Side-chain swaps in a minibinder against a CBS domain-containing protein

Target sequence: MKTDVIASIMTKNVICVSPKQKLLDVKHIYEKKNFHHHIPVTENDKLVGMISLADFMYGVNGAGPADDNEIYTKKAVEDIMMPHPKYVGPNETIDDIAEKLTKGRYRALPVVEDNKMIGIVTTADVIRYYLNKHK

Starting binder: MVRELLEMSEDEFAFQLSGDARQIKKEIKELKSKGKMSKTERKFLRSLVKQLRETVDLLKEYRAQQ

Predicted starting complex, target first:
Amino acid sequence: MKTDVIASIMTKNVICVSPKQKLLDVKHIYEKKNFHHHIPVTENDKLVGMISLADFMYGVNGAGPADDNEIYTKKAVEDIMMPHPKYVGPNETIDDIAEKLTKGRYRALPVVEDNKMIGIVTTADVIRYYLNKHK
Amino acid sequence: MVRELLEMSEDEFAFQLSGDARQIKKEIKELKSKGKMSKTERKFLRSLVKQLRETVDLLKEYRAQQ
Repeated sequence: MKTDVIASIMTKNVICVSPKQKLLDVKHIYEKKNFHHHIPVTENDKLVGMISLADFMYGVNGAGPADDNEIYTKKAVEDIMMPHPKYVGPNETIDDIAEKLTKGRYRALPVVEDNKMIGIVTTADVIRYYLNKHK
Repeated sequence: MVRELLEMSEDEFAFQLSGDARQIKKEIKELKSKGKMSKTERKFLRSLVKQLRETVDLLKEYRAQQ
């Protein structure tokens, strides 16, 4: 039976930010208790960048979590994001996704269809697929 | 030890980095539990191990700066 693999494994309700947003907004996203640490950067629904927690931590250069550190309002997302991030289309195979994750530095790949971001696929999603495939 | 490091009392950023490391450890254990692995899966596992190391190193660097 042919399955819609991307639709069945991707996360659809992805929190995104825009390039002009301040790092304070990103900080507050990371302070939520759900560990969504790979944040796509979008502009008019188009994928233009990506921020991981590591990118954020390096971008704030050791600043602690107090909101009043001026770095959080002096820097914008576009100042620290990875521009032109790798992504996948809806028809790529799980092995292709795993290979892209293996070669990259992120644990997540945006899913793009018709020039719009429609979801995100993570290393956890790929592992869950591999575990079920051998049944 | 990585477990001891991850369970230390933390500010919010250290807590989030610790959470990343714990998630990667879980993913490594899950992938290893399936038994036989393809070449693609073995490369994927090695990348997860590298990412765990990098995450733990970043946590150590952050703490040293505080």

All structures and outcomes here come from computational prediction of the binding interface, not from measurement.

Checked D11K/L58M in silico; it looks like a major downgrade from the start, which serves as the template until a variant beats it. The binder's loop residue D11 rests against target P65, and L58, in helix 3, against target A54, M57 and Y58. The variant reverses a charge and trades a branched side chain for a flexible one. It cannot be docked reliably, and neither swap can be singled out.

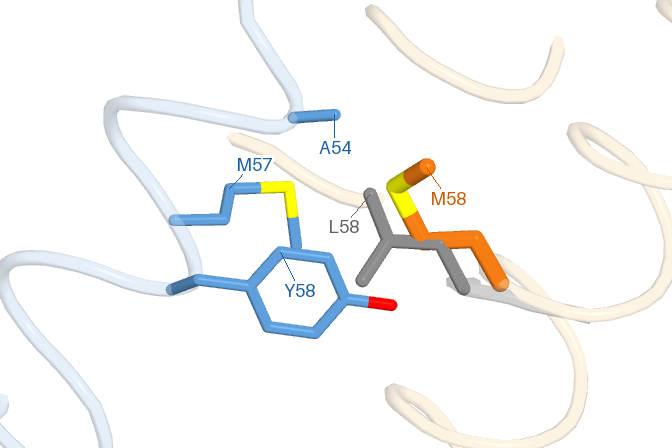
L58M beside target A54, M57 and Y58, with the old side chain gray, the new one orange and target residues blue. Here and below, any dashes link polar atoms that lie close in one sampled model; the text goes by what most predictions agree on, which may be fewer bonds.

Predicted affinity after E30Y/F44Q stands far below the template's. E30, in helix 2, only grazes target I127 and L131, while F44, in helix 3, lies against target L101, T123, V126 and I127. No dependable pose emerges. A polar amide plausibly suits that greasy patch poorly, though Y30 may contribute.

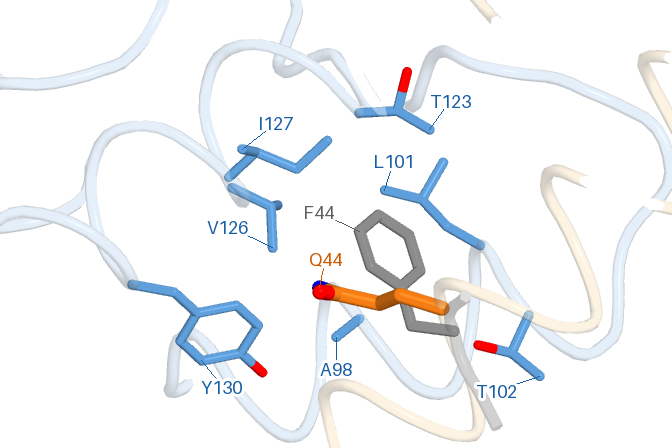
F44Q overlaid on the template's pose, near target L101, T123, V126 and I127.

With F13L/E41A, the binder is expected to grip far more loosely than the template. F13, in helix 2, sits among target K27, F56, M57, G64, P65 and Y72; E41, in helix 3, touches target Y130. Both swaps remove bulk, perhaps leaving these sites underfilled, and the placement becomes uncertain.

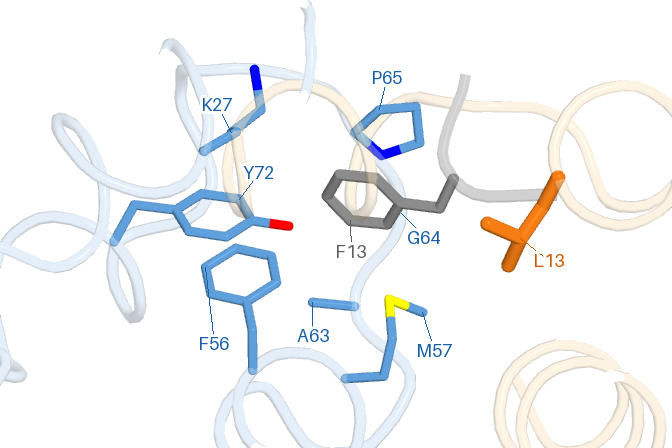
F13L overlaid on the template's pose, among target K27, F56, M57, P65 and Y72.

Checked I24V computationally; it looks like a steep downgrade. Valine, one carbon shorter, still meets target R107 from helix 2, while binder K34 loses its hydrogen bond to target H134. These contacts do not explain so large a drop.

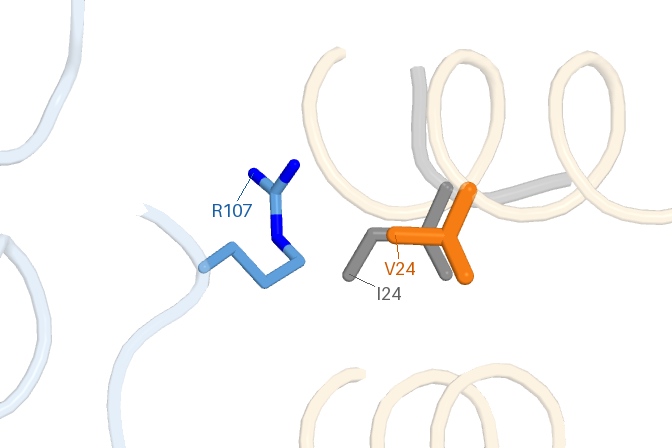
I24V beside target R107.

Modelled affinity after E30D/E41H falls well short of the template's. The swaps shorten the acid near target I127 and L131 and put a ring where E41 meets target Y130. With no trustworthy pose, the cause stays open.

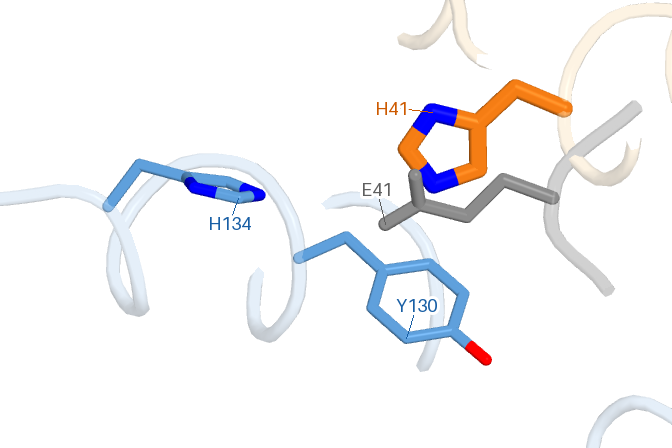
E41H overlaid on the template's pose, near target Y130 and H134.

Once D20E/E30Q is made, the binder is predicted to hold on more tightly, and this becomes the template. In helix 2, E20 keeps the hydrogen bond to target H37 and salt bridge to target R107 that D20 makes, and also reaches target L53. Q30 settles against target L131, while binder K34 lets go of target H134. Longer reach at the same charge may help, as may a neutral residue beside leucine; the two are not separated.

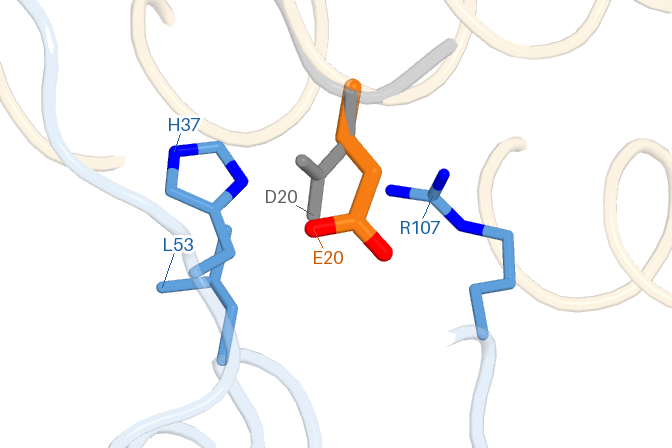
D20E with target H37, L53 and R107.

Checked E20R/Q51D in silico; it looks like a large step down. Binder E20 and Q51, the latter in helix 3, both contact target R107, and the variant finds no reliable pose. Arginine at 20 would replace a salt bridge with like-charge repulsion, which a new acid at 51 apparently cannot offset.

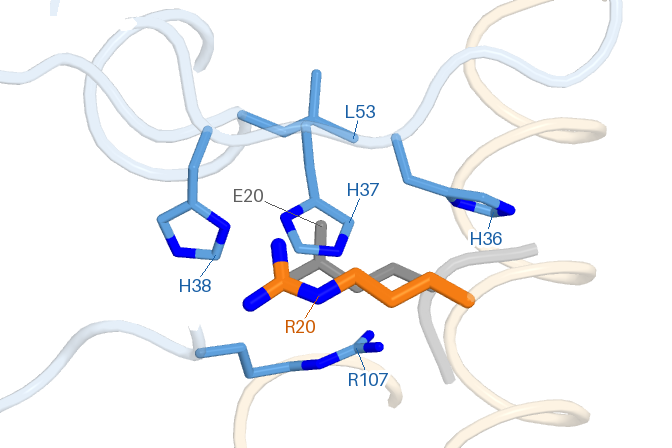
E20R near target H37, L53 and R107.

Computed affinity after D11T sits far below the template's. Threonine makes no lasting target contact, and binder E12 and F13 also lose target P65, with F13 leaving G64 too. Binder K34 regains target H134. The aspartate may help hold this end of the binder against the target loop.

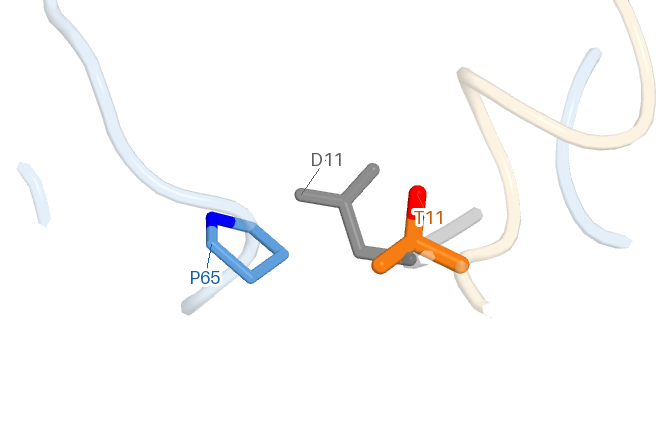
D11T near target P65.

With F13Y/L48D, the predicted grip is much looser than the template's. The swaps add a hydroxyl in the pocket by target F56 and M57, and a charge where L48, in helix 3, touches target T123. Either polar group could be costly to bury, but the pose is too uncertain to tell.

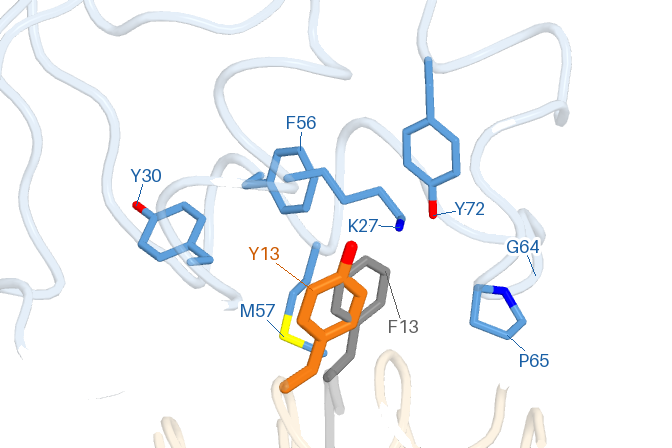
F13Y among target K27, Y30, F56, M57, P65 and Y72.

Checked E20R/E41V in the model; it looks like a severe downgrade. Arginine again displaces the acid paired with target R107, and valine shortens the side chain facing target Y130. No convincing pose results. The repeat points toward R20, although it is never tested alone.

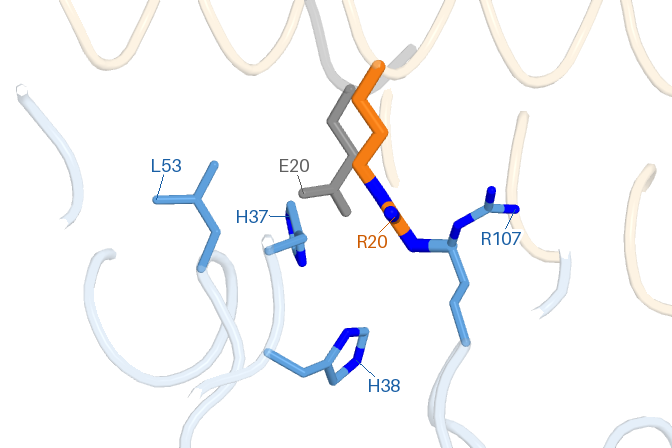
E20R near target H37, H38, L53 and R107.

Predicted affinity after L48W lies far beneath the template's. Leucine fits against target T123, whereas the tryptophan variant has no dependable placement. The large rigid ring probably lacks room against this target helix.

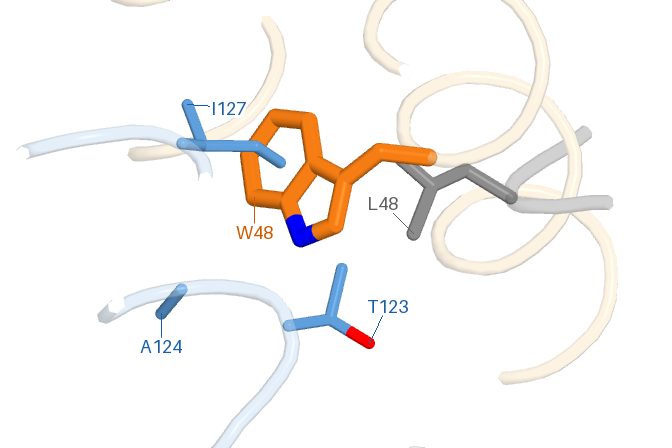
L48W near target T123, A124 and I127.

Once Q16F is made, the binder is expected to hold far less tightly. From helix 2, Q16 hydrogen-bonds to target H37 and the backbone of target Y30. A phenyl ring can make neither bond, which may be why the variant cannot be placed with confidence.

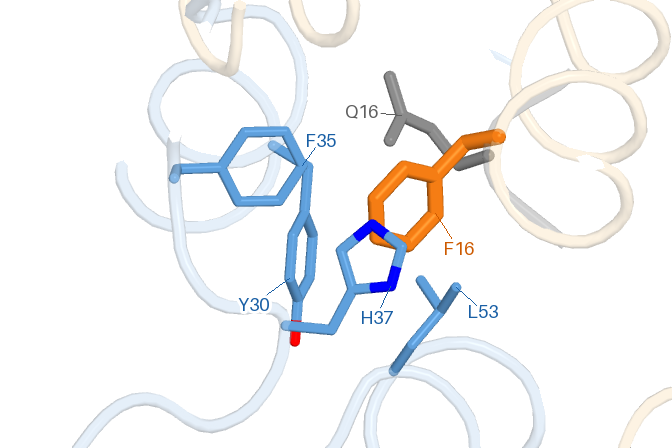
Q16F overlaid on the template's pose, near target Y30, F35, H37 and L53.

Checked F13M/E20Y in silico; it looks like a big downgrade. M13 keeps target F56 and M57 and adds Y30 and E31, but loses K27, G64, P65 and Y72. Y20 hydrogen-bonds to target H38 and R107 but forms no salt bridge. Binder D11 and E12 leave target P65, and binder L58 leaves target M57. The new bonds, including binder Q65 to target N61, seemingly fail to repay these losses.

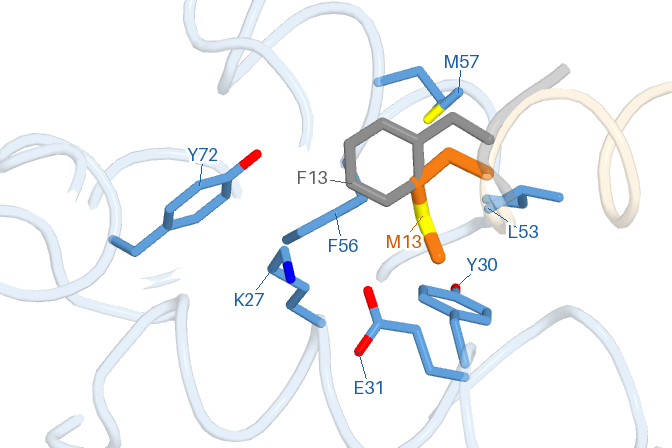
F13M among target K27, Y30, E31, F56, M57 and Y72.

Modelled affinity after Q51H stands above the template's, so this swap is carried forward. Histidine keeps the contact with target R107 and adds target R105. Its flat ring may offer the arginines of this loop a broader surface than glutamine does.

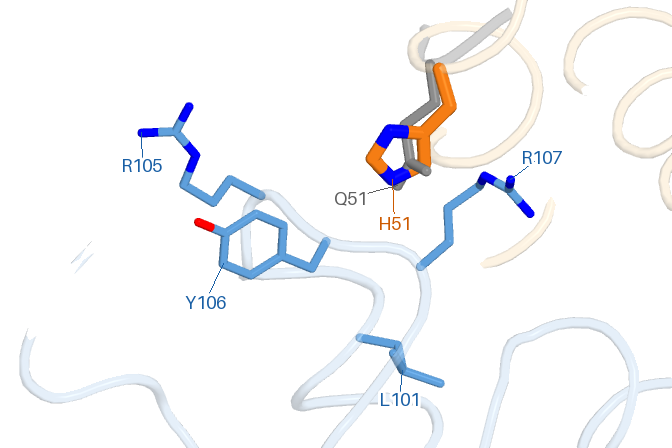
Q51H near target R105, Y106 and R107.

With F13W/E41Q, the binder is predicted to grip more tightly, and the pair joins the template. W13 retains the phenylalanine's contacts, reaches target Y30 and hydrogen-bonds to target Y72. Q41 still touches target Y130. Binder L31 and H51 gain target I127 and Y106, respectively, while binder Q16 and Q30 lose target F35 and L131. A fuller pocket with a polar link is an appealing explanation, but Q41 may share the credit.

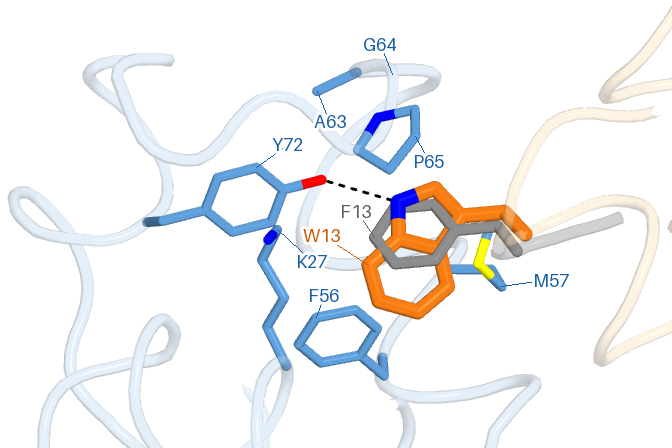
F13W among target K27, F56, M57, G64, P65 and Y72.

Checked W13V computationally; it looks like a heavy downgrade. Of the tryptophan's pocket, valine reaches only target M57. Binder E12 also loses target P65, and binder E20 its hydrogen bond to target H37. This lone swap suggests that bulk at 13 helps seat the surrounding helix.

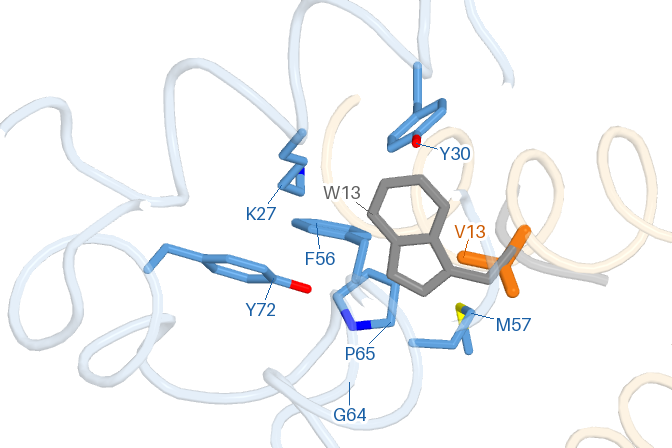
W13V among target K27, Y30, F56, M57, P65 and Y72.

Computed affinity after D11I ends up far below the template's. Isoleucine keeps no stable hold on target P65, and the binder shifts. Its H51 picks up target R105, but E12 loses target E31 and P65, and W13 loses target Y30. As with threonine, replacing the aspartate seems to unsettle its neighbours.

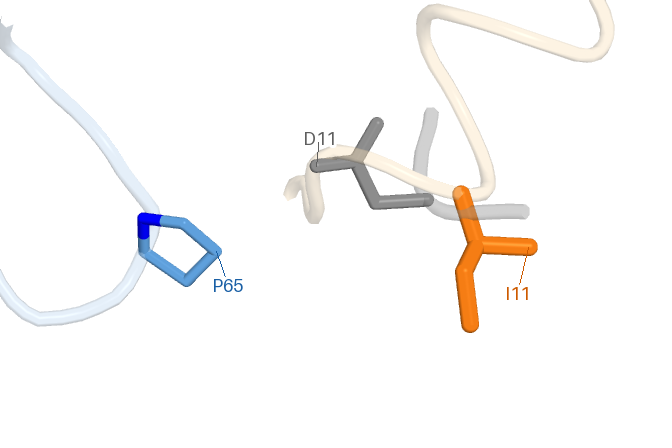
D11I near target P65.

The best design carries F13W/D20E/E30Q/E41Q/Q51H, has a confidently modelled interface and is predicted to bind far better than the start.

Final binder: MVRELLEMSEDEWAFQLSGEARQIKKEIKQLKSKGKMSKTQRKFLRSLVKHLRETVDLLKEYRAQQ

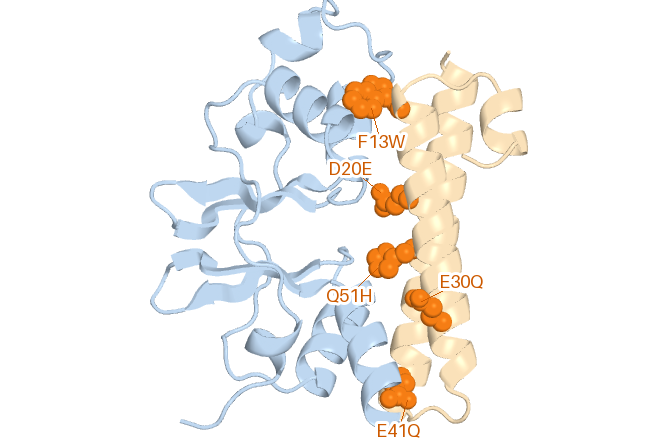
The final complex, with the target pale blue, the binder pale orange and side chains changed from the start as orange spheres.

The predictions favor a large aromatic at binder position 13, with tryptophan filling the pocket around target F56, M57 and Y72. They favor hydrogen-bonding glutamine at 16 and an acid at 20, facing target H37 and R107, with isoleucine at 24 and histidine at 51 also against R107. Aspartate is preferred at 11, beside target P65, and leucine at 48, against target T123. F44 and L58 cover hydrophobic patches and look worth keeping, though they are changed only in pairs, as are the favored glutamines at 30 and 41. The predictions argue against shrinking 13 or 24, replacing D11, and putting phenylalanine at 16 or tryptophan at 48. On paired evidence alone, they also discourage a positive charge at 20 and polar side chains at 44 or 48.